# Designing a minibinder for an oomycete RanBD1 domain protein

The target, a RanBD1 domain-containing protein from Oomycota: SDSPDDDCVFDAEKAKVFEFKKDEKRWADKGLHPLKVLVNKDSKKARILVRNEIGKIVLNSSLYKGMSIKAHETKGKKTGVIVSLQVDGAMTQYLLKVNAAKVDEFTKALEKAAASS

The 78-residue starting binder: SKKLRRLKREQREAYKMFLEFLKEMKKKKKKKGGGGDDDEWTLTDEDTVQAYLNALLELARQIAAAAKEEKEEEEEEQ

Folding the sequences together gives this model.
Amino acid sequence: SDSPDDDCVFDAEKAKVFEFKKDEKRWADKGLHPLKVLVNKDSKKARILVRNEIGKIVLNSSLYKGMSIKAHETKGKKTGVIVSLQVDGAMTQYLLKVNAAKVDEFTKALEKAAASS
Amino acid sequence: SKKLRRLKREQREAYKMFLEFLKEMKKKKKKKGGGGDDDEWTLTDEDTVQAYLNALLELARQIAAAAKEEKEEEEEEQ
Repeated sequence: SDSPDDDCVFDAEKAKVFEFKKDEKRWADKGLHPLKVLVNKDSKKARILVRNEIGKIVLNSSLYKGMSIKAHETKGKKTGVIVSLQVDGAMTQYLLKVNAAKVDEFTKALEKAAASS
Repeated sequence: SKKLRRLKREQREAYKMFLEFLKEMKKKKKKKGGGGDDDEWTLTDEDTVQAYLNALLELARQIAAAAKEEKEEEEEEQ
């Protein structure tokens, strides 16, 4: 949430969101949008929130202890992470690409937020 | 159980799709000099391989949990 109930521990103005469709051997391009990692001030539960330009939810999914956070590289440079997230009752693979300068910060924020969940 | 049978079916289908993808990858490797996108927002075959591996691991975890739950139910009925 963009609410006062959450701490924003990571913010990227542009993130490319790919959702894996294993039954079709392809990725769905969910667009290039702002991405935040939020941690609830009271419960310390964490989530990834992605909204499009008019505020519609593109991705809103909880982090969890023990989740795999795998750095993704293109030509030897880190470009984002692949994570397994529960969306609509199913565990789905997402590739979340961010600007190269932000990848280390993103990875660390995810690892810390998932550990406290 | 219904849950265990469903999960095993999903695992078989995901594994089938993964193997089909690997076969398609091998066909592409025979075409040397393949043009790759240099855009930082692009996808690679390695991304897809990793996604399948993660999905299969998650299904294996869920199957193990469902099998344990079914075993505990059988012990309670004895």

The site lies mostly on the target's strands, where Phe18, Phe20, Trp27, Ile82 and Leu95 offer a nonpolar surface beside the polar His72 and Gln93. The binder lays its second helix across this face. Its first helix runs past target Lys22, Asp23 and Lys25, while the connecting loop reaches target Lys16, Leu32 and Lys97.

All structures and outcomes here are computed, and none is measured. Each variant is made from and compared with the reference, the best design so far.

## Variant 1

Modelled with the target, Asp38Leu + Asp47Ser + Ala51Pro appears a far weaker binder, with no reliable placement. In the reference, loop residue Asp38 pairs with target Lys75, Asp47 hydrogen-bonds to target His72, and Ala51 rests on target Phe20, Trp27 and Gln93. Proline could distort the second helix, but losing either acid might also matter.

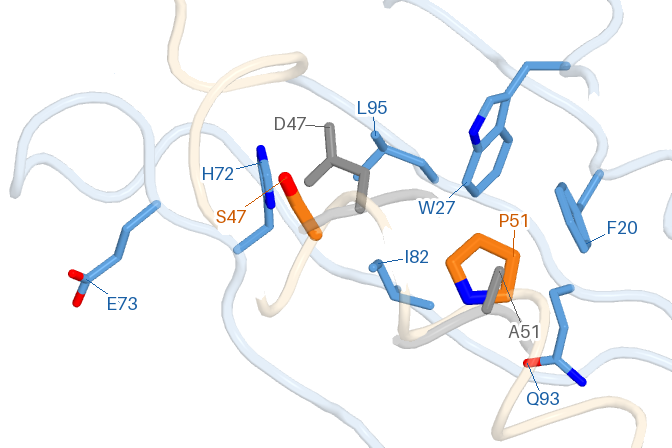
Asp47Ser and Ala51Pro on the reference pose near target Phe20, Trp27 and His72, with old side chains gray, new ones orange and target residues blue. Here and below, any dashes link polar atoms that lie close in one sampled model; the text goes by what most predictions agree on, which may be fewer bonds.

## Variant 2

Ala51Tyr sends predicted binding sharply downward. Tyrosine meets the same three target residues as alanine, but binder Thr48 leaves target Phe20, and the first helix loses contacts with target Lys22 and Lys25. The ring probably holds the helix too far off this surface.

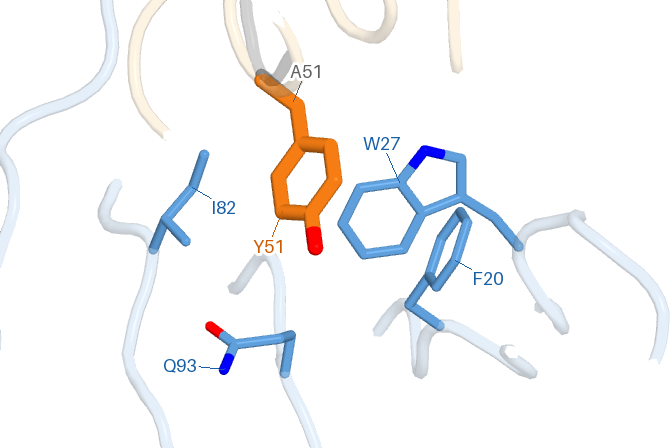
Ala51Tyr by target Phe20, Trp27 and Gln93, with the old binder laid onto the new pose.

## Variant 3

If the binder takes on Glu40Gly + Ala55Val + Glu58Lys, engagement will likely be severely impaired. Gly40 makes a backbone hydrogen bond to target Lys97 and Val55 reaches target Phe20 and Trp27, but Lys58 gives up glutamate's contact with target Met91. The pose shifts, and both salt bridges to target Lys25 break, perhaps too high a price for the new packing.

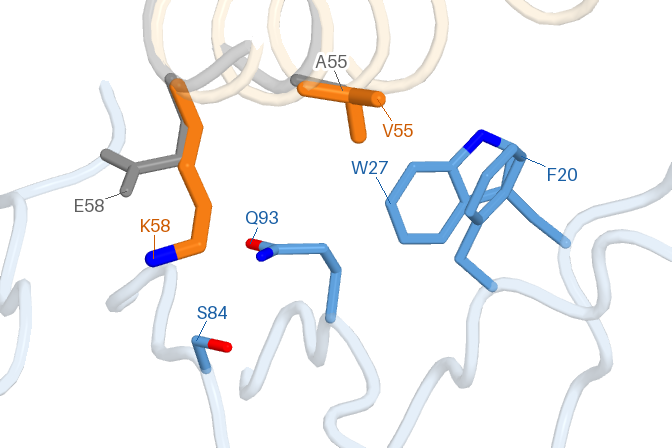
Ala55Val and Glu58Lys near target Phe20, Trp27, Ser84 and Gln93, with the old binder laid onto the new pose.

## Variant 4

Ala51Gly is likely beneficial for binding and becomes the reference. Without the methyl group, position 51 only grazes target Phe20, Trp27 and Gln93. Binder Leu43 gains target Leu95 and binder Phe21 gains target Lys25, although Thr48 loses its hydrogen bond to target Trp27. Glycine usually costs helix stability, so I suspect closer seating repays that cost here.

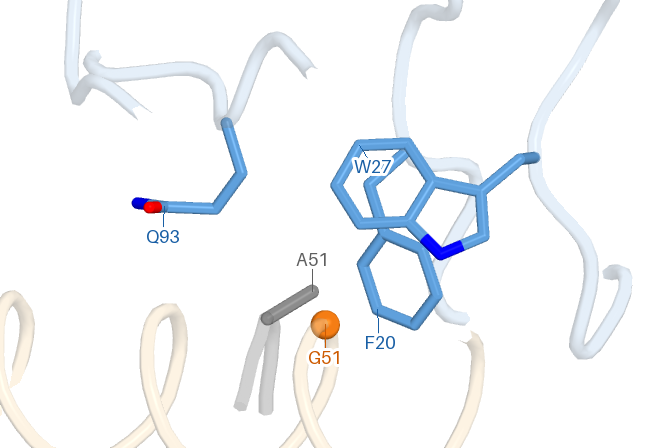
Ala51Gly opposite target Phe20, Trp27 and Gln93.

## Variant 5

With Phe21Trp + Glu24Trp + Asp47Thr, predicted recognition is much poorer than in the reference, and no dependable complex emerges. Binder Phe21 and Glu24 both lie against target Lys25, the glutamate forming a salt bridge that tryptophan cannot replace. Threonine may also be unable to reproduce Asp47's hydrogen bond to target His72.

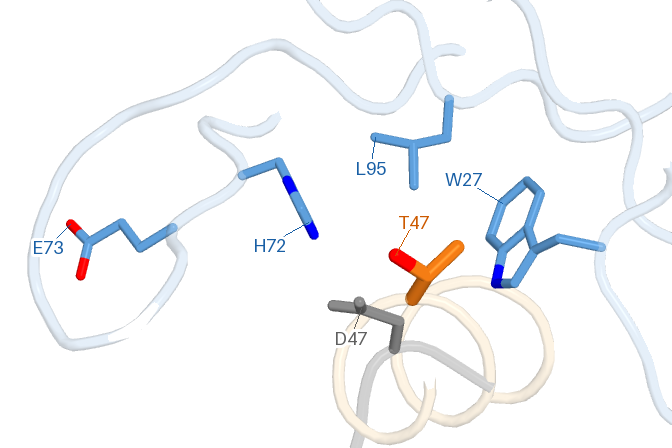
Asp47Thr on the reference pose, near target Trp27, His72 and Leu95.

## Variant 6

The Asp47Val + Thr48Trp + Arg61Ser interface is predicted to bind far worse, and its geometry is uncertain. Arg61 hardly reaches the target, making the other changes likelier causes. Valine has no polar group for target His72, and tryptophan may crowd target Phe20, where the small Thr48 sits.

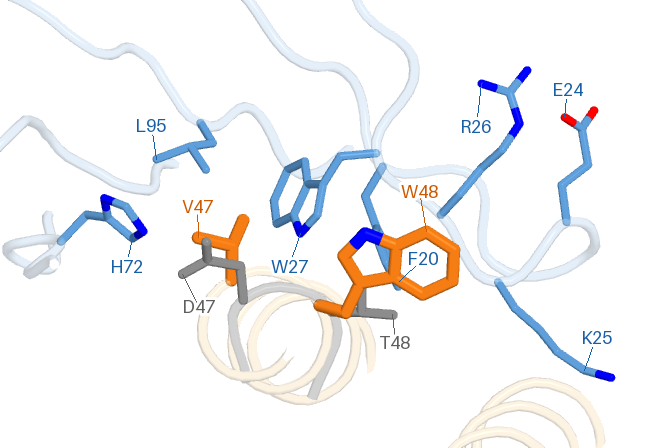
Asp47Val and Thr48Trp on the reference pose, near target Phe20, Trp27 and His72.

## Variant 7

Leu43Ile + Asp47Thr + Asn54Asp looks a much weaker binder in the model, which cannot place it convincingly. Isoleucine moves the branch point of a loop side chain fitted against target Phe18, Trp27 and Leu95, while Asp54 would bring charge beside target Ile82. With Asp47 also replaced, the effects cannot be separated.

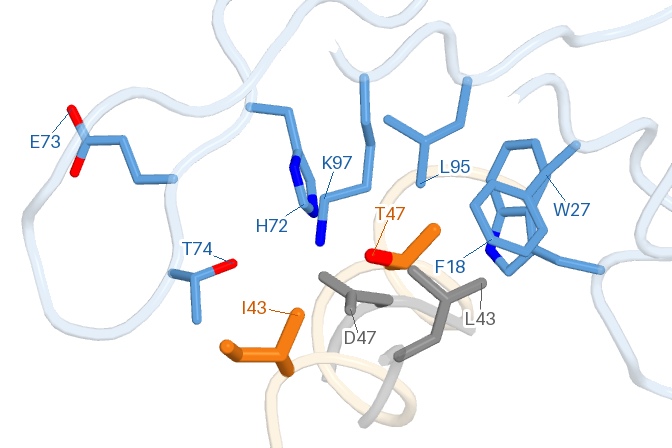
Leu43Ile and Asp47Thr on the reference pose, near target Phe18, Trp27, His72 and Leu95.

## Variant 8

For Glu10Trp + Leu43Val + Gly51Met, predicted binding falls steeply. Trp10 forfeits the first helix's salt bridge to target Lys22, and the shorter Val43 no longer reaches target Leu95. Met51 does pack against target Phe20, Trp27 and Gln93, but, as with tyrosine, added bulk there accompanies lost contacts along the first helix.

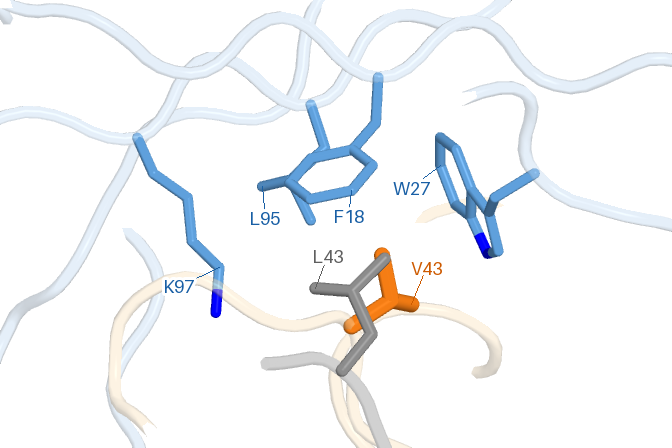
Leu43Val near target Phe18, Trp27 and Leu95.

## Variant 9

Adopting Glu10Asp + Ala14Ser + Asp47Asn is expected to impair engagement badly, and leaves no credible pose. The first two changes shorten an acid and add a hydroxyl beside target Lys22. Asparagine keeps Asp47's shape without its charge, so that charge may matter, though this variant does not isolate it.

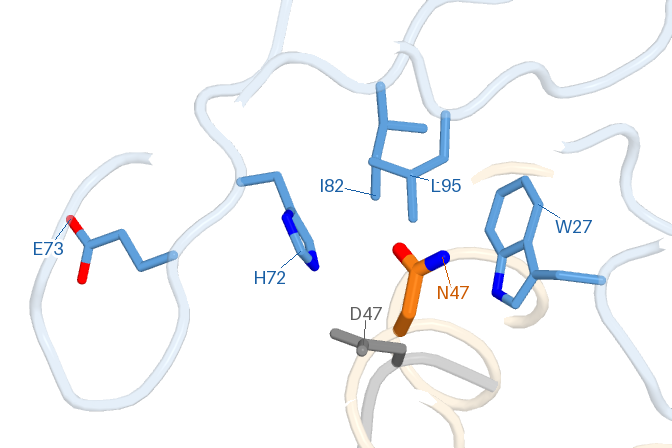
Asp47Asn on the reference pose, near target Trp27, His72 and Leu95.

## Variant 10

Phe21Ile + Asp38Ser + Gly51Asn is likely very detrimental to binding, and the model settles on no placement. It removes the ring beside target Lys25 and the salt bridge to target Lys75. It may also force a polar amide into the tight space over target Phe20 and Trp27.

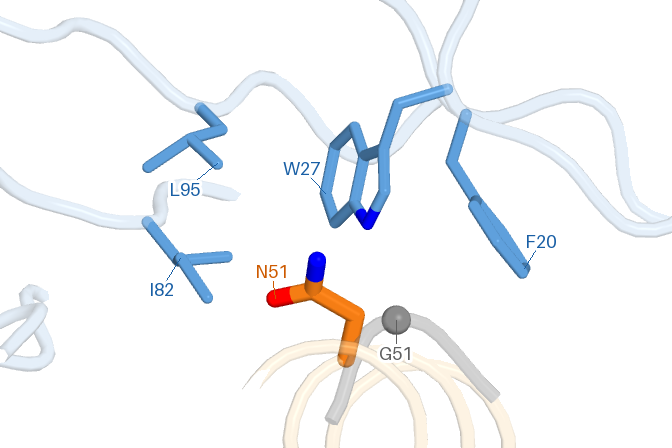
Gly51Asn on the reference pose, near target Phe20, Trp27 and Ile82.

## Variant 11

With Tyr52Trp, predicted recognition is far poorer, with no trustworthy pose. Tyr52, on the second helix, lies among target Phe20, Lys22 and Lys25 and hydrogen-bonds to the Lys22 backbone. The broader indole probably does not fit this slot.

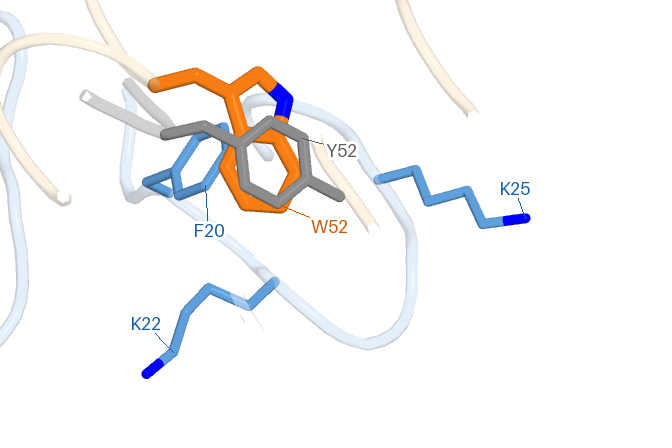
Tyr52Trp beside target Phe20, Lys22 and Lys25.

## Variant 12

The Phe21Tyr interface is predicted to bind worse. The ring still lies on target Lys25, but binder Met17 loses that lysine and binder Gln50 loses its hydrogen bond to target Lys70. The contacts do not show why one hydroxyl has these effects.

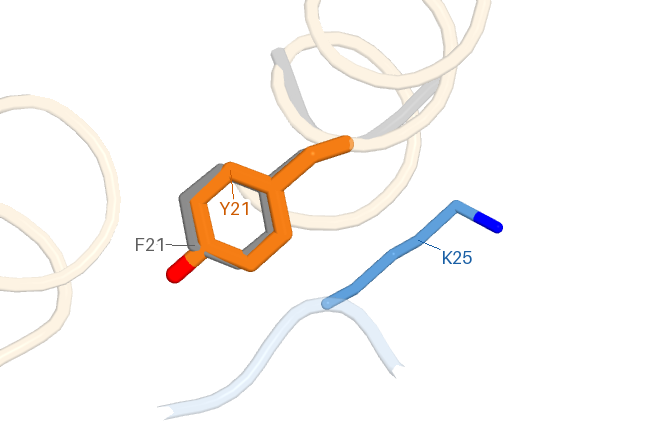
Phe21Tyr beside target Lys25.

## Variant 13

In the modelled complex, Met17His + Tyr52Phe + Asn54Val appears a stronger binder, and all three changes pass into the reference. His17 keeps target Asp23 and exchanges target Lys25 for Lys22. Phe52 keeps tyrosine's packing without its hydrogen bond, and Val54 takes over asparagine's contacts with target Ile82 and Gln93.

Binder Thr42 also loses its backbone bond to target Lys97. Better nonpolar packing may outweigh the lost hydrogen bonds, but no single change can be credited.

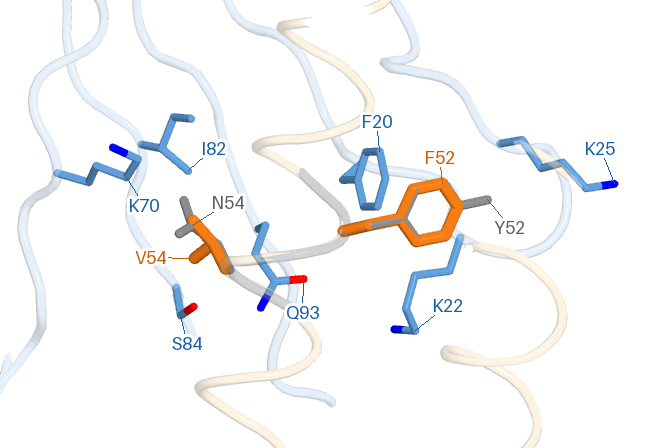
Tyr52Phe and Asn54Val near target Phe20, Lys22, Lys25, Ile82 and Gln93.

## Variant 14

Gln50Glu leaves predicted binding about level and is not kept. On the second helix, a hydrogen bond to target Lys70 becomes a salt bridge, with added packing on target Ile82, while binder Ala55 loses target Lys22. Competition from water may leave the ion pair little advantage.

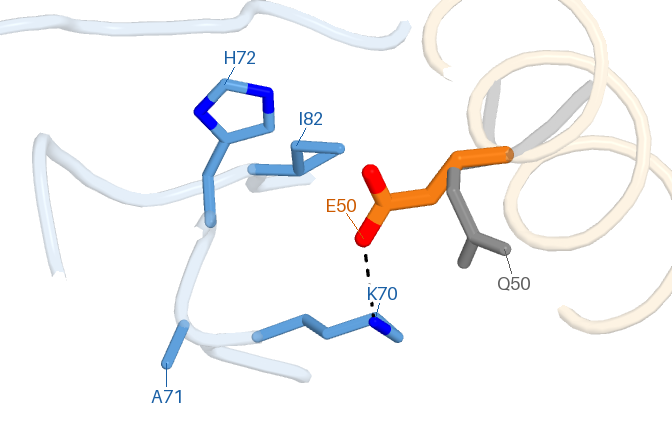
Gln50Glu near target Lys70, His72 and Ile82.

## Variant 15

If the binder takes on Lys30Ala, engagement will likely be preserved. Neither side chain at this loop position contacts the target consistently, which probably explains the indifference. The reference keeps lysine.

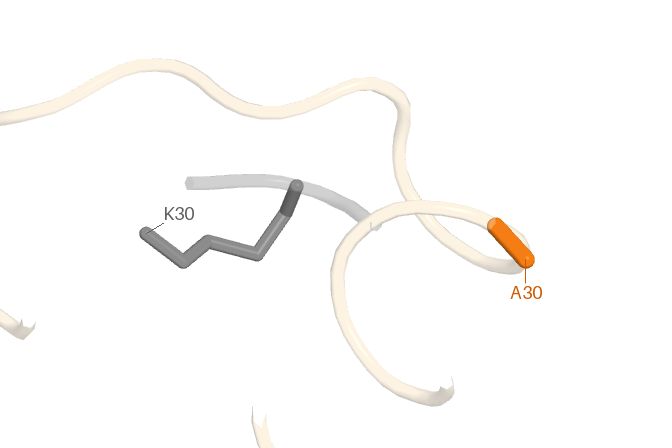
Lys30Ala, with the old binder laid onto the new pose and no target residue near enough to draw.

## Variant 16

Trp41Tyr + Leu43Ile + Gly51Ile is likely detrimental to binding. Tyr41 retains the loop's contacts with target Lys16, Leu32 and Lys97, but Ile43 loses target Leu95. Ile51 packs on target Phe20, Trp27, Ile82 and Gln93, while the first helix gives up packing on target Lys22 and Lys25. Bulk at 51 may again disturb the seating, though it is only one of three changes.

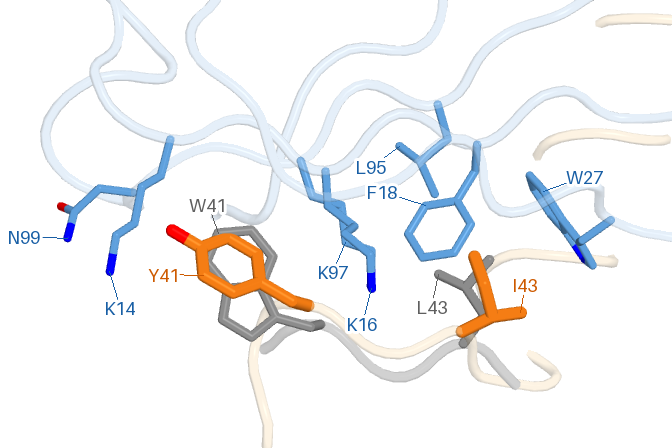
Trp41Tyr and Leu43Ile near target Lys16, Phe18, Trp27, Leu95 and Lys97.

## Variant 17

With Ala14Thr, predicted recognition roughly equals that of the reference, which stays unchanged. Threonine adds a hydrogen bond to target Lys22 and binder Glu10 gains a salt bridge to it, while binder Ala55 loses contact. The flexible lysine may simply be trading partners.

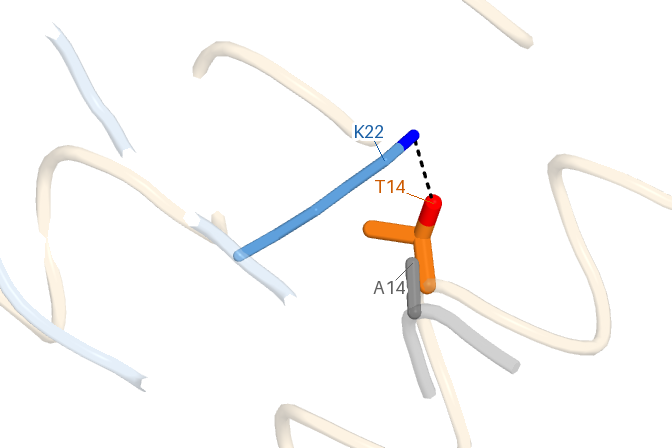
Ala14Thr beside target Lys22.

## Variant 18

The Glu24Phe + Asp47Glu + Phe52Leu interface is predicted to bind much worse, in a shifted pose. Phe24 loses glutamate's hold on target Lys25, and Leu52 no longer reaches target Lys22. The longer Glu47 pairs with target Lys97 but drops the hydrogen bond to target His72, so keeping the charge does not guarantee the same interaction.

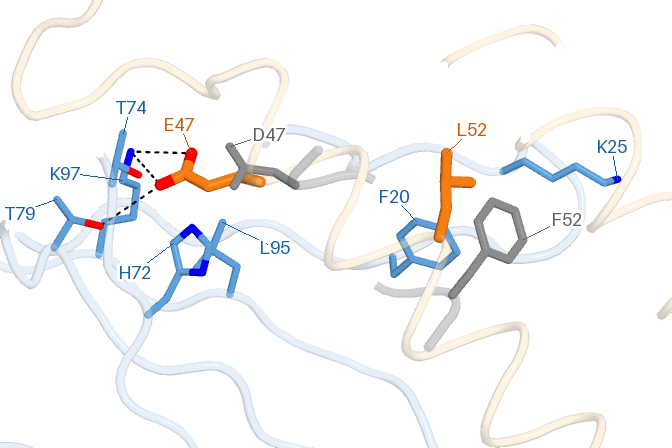
Asp47Glu and Phe52Leu near target Phe20, Lys25, His72 and Lys97.

## Variant 19

Thr48Val appears a far weaker binder when modelled, with no reliable placement. Thr48 packs against target Phe20, and valine is nearly the same shape, which points to the hydroxyl. It bonds to target Trp27 in the starting design but not in the reference, so the contacts leave this large effect unexplained.

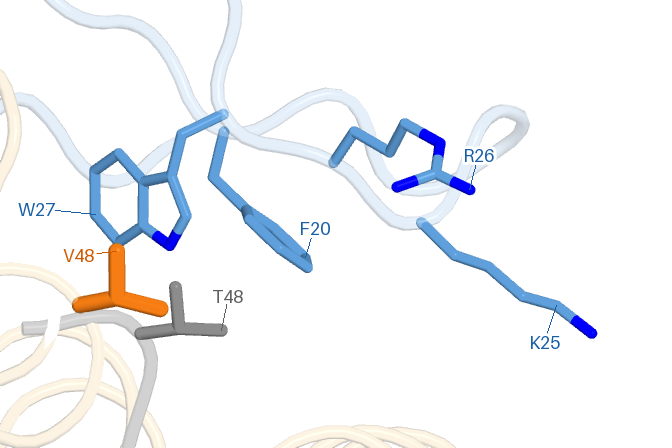
Thr48Val on the reference pose, near target Phe20 and Trp27.

## What the target wants from a binder

The best design overall is variant 13, carrying Met17His + Ala51Gly + Tyr52Phe + Asn54Val: SKKLRRLKREQREAYKHFLEFLKEMKKKKKKKGGGGDDDEWTLTDEDTVQGFLVALLELARQIAAAAKEEKEEEEEEQ

Its interface is confidently modelled, and it is predicted to bind better than the starting design.

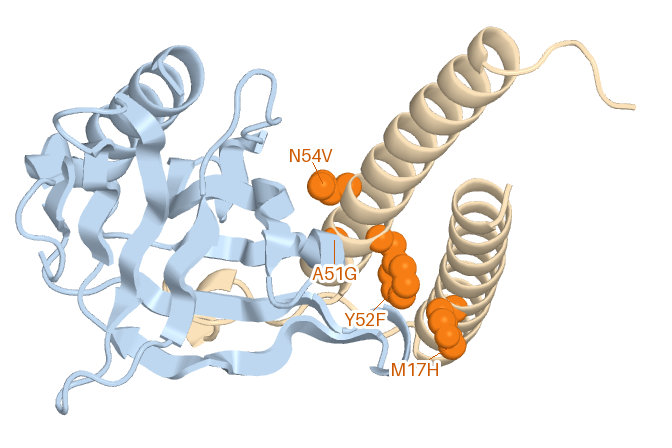
The final complex, with the target pale blue, the binder pale orange and side chains that differ from the start as orange spheres.

The predictions favor a second helix seated closely over target Phe20 and Trp27, with glycine at binder position 51 and threonine at 48. They favor a six-membered aromatic ring at 52, and accept valine at 54 against target Ile82. Asp47, bonded to target His72, looks worth keeping: every variant replacing it fares far worse, although each carries other changes too.

In the binder's loop, Trp41 covers target Lys16, Leu32 and Lys97, and leucine at 43 reaches target Leu95 where valine and isoleucine do not. On the first helix, the favored arrangement surrounds target Lys25 with Phe21 and the acids Glu20 and Glu24, while His17 meets target Lys22 and Asp23.

The models argue against bulk at binder position 51, tryptophan at 52, valine at 48 and tyrosine at 21. Added polar interactions at 14 and 50 bring no clear predicted gain, suggesting that close fit at the centre matters more than extra bonds to the surrounding lysines.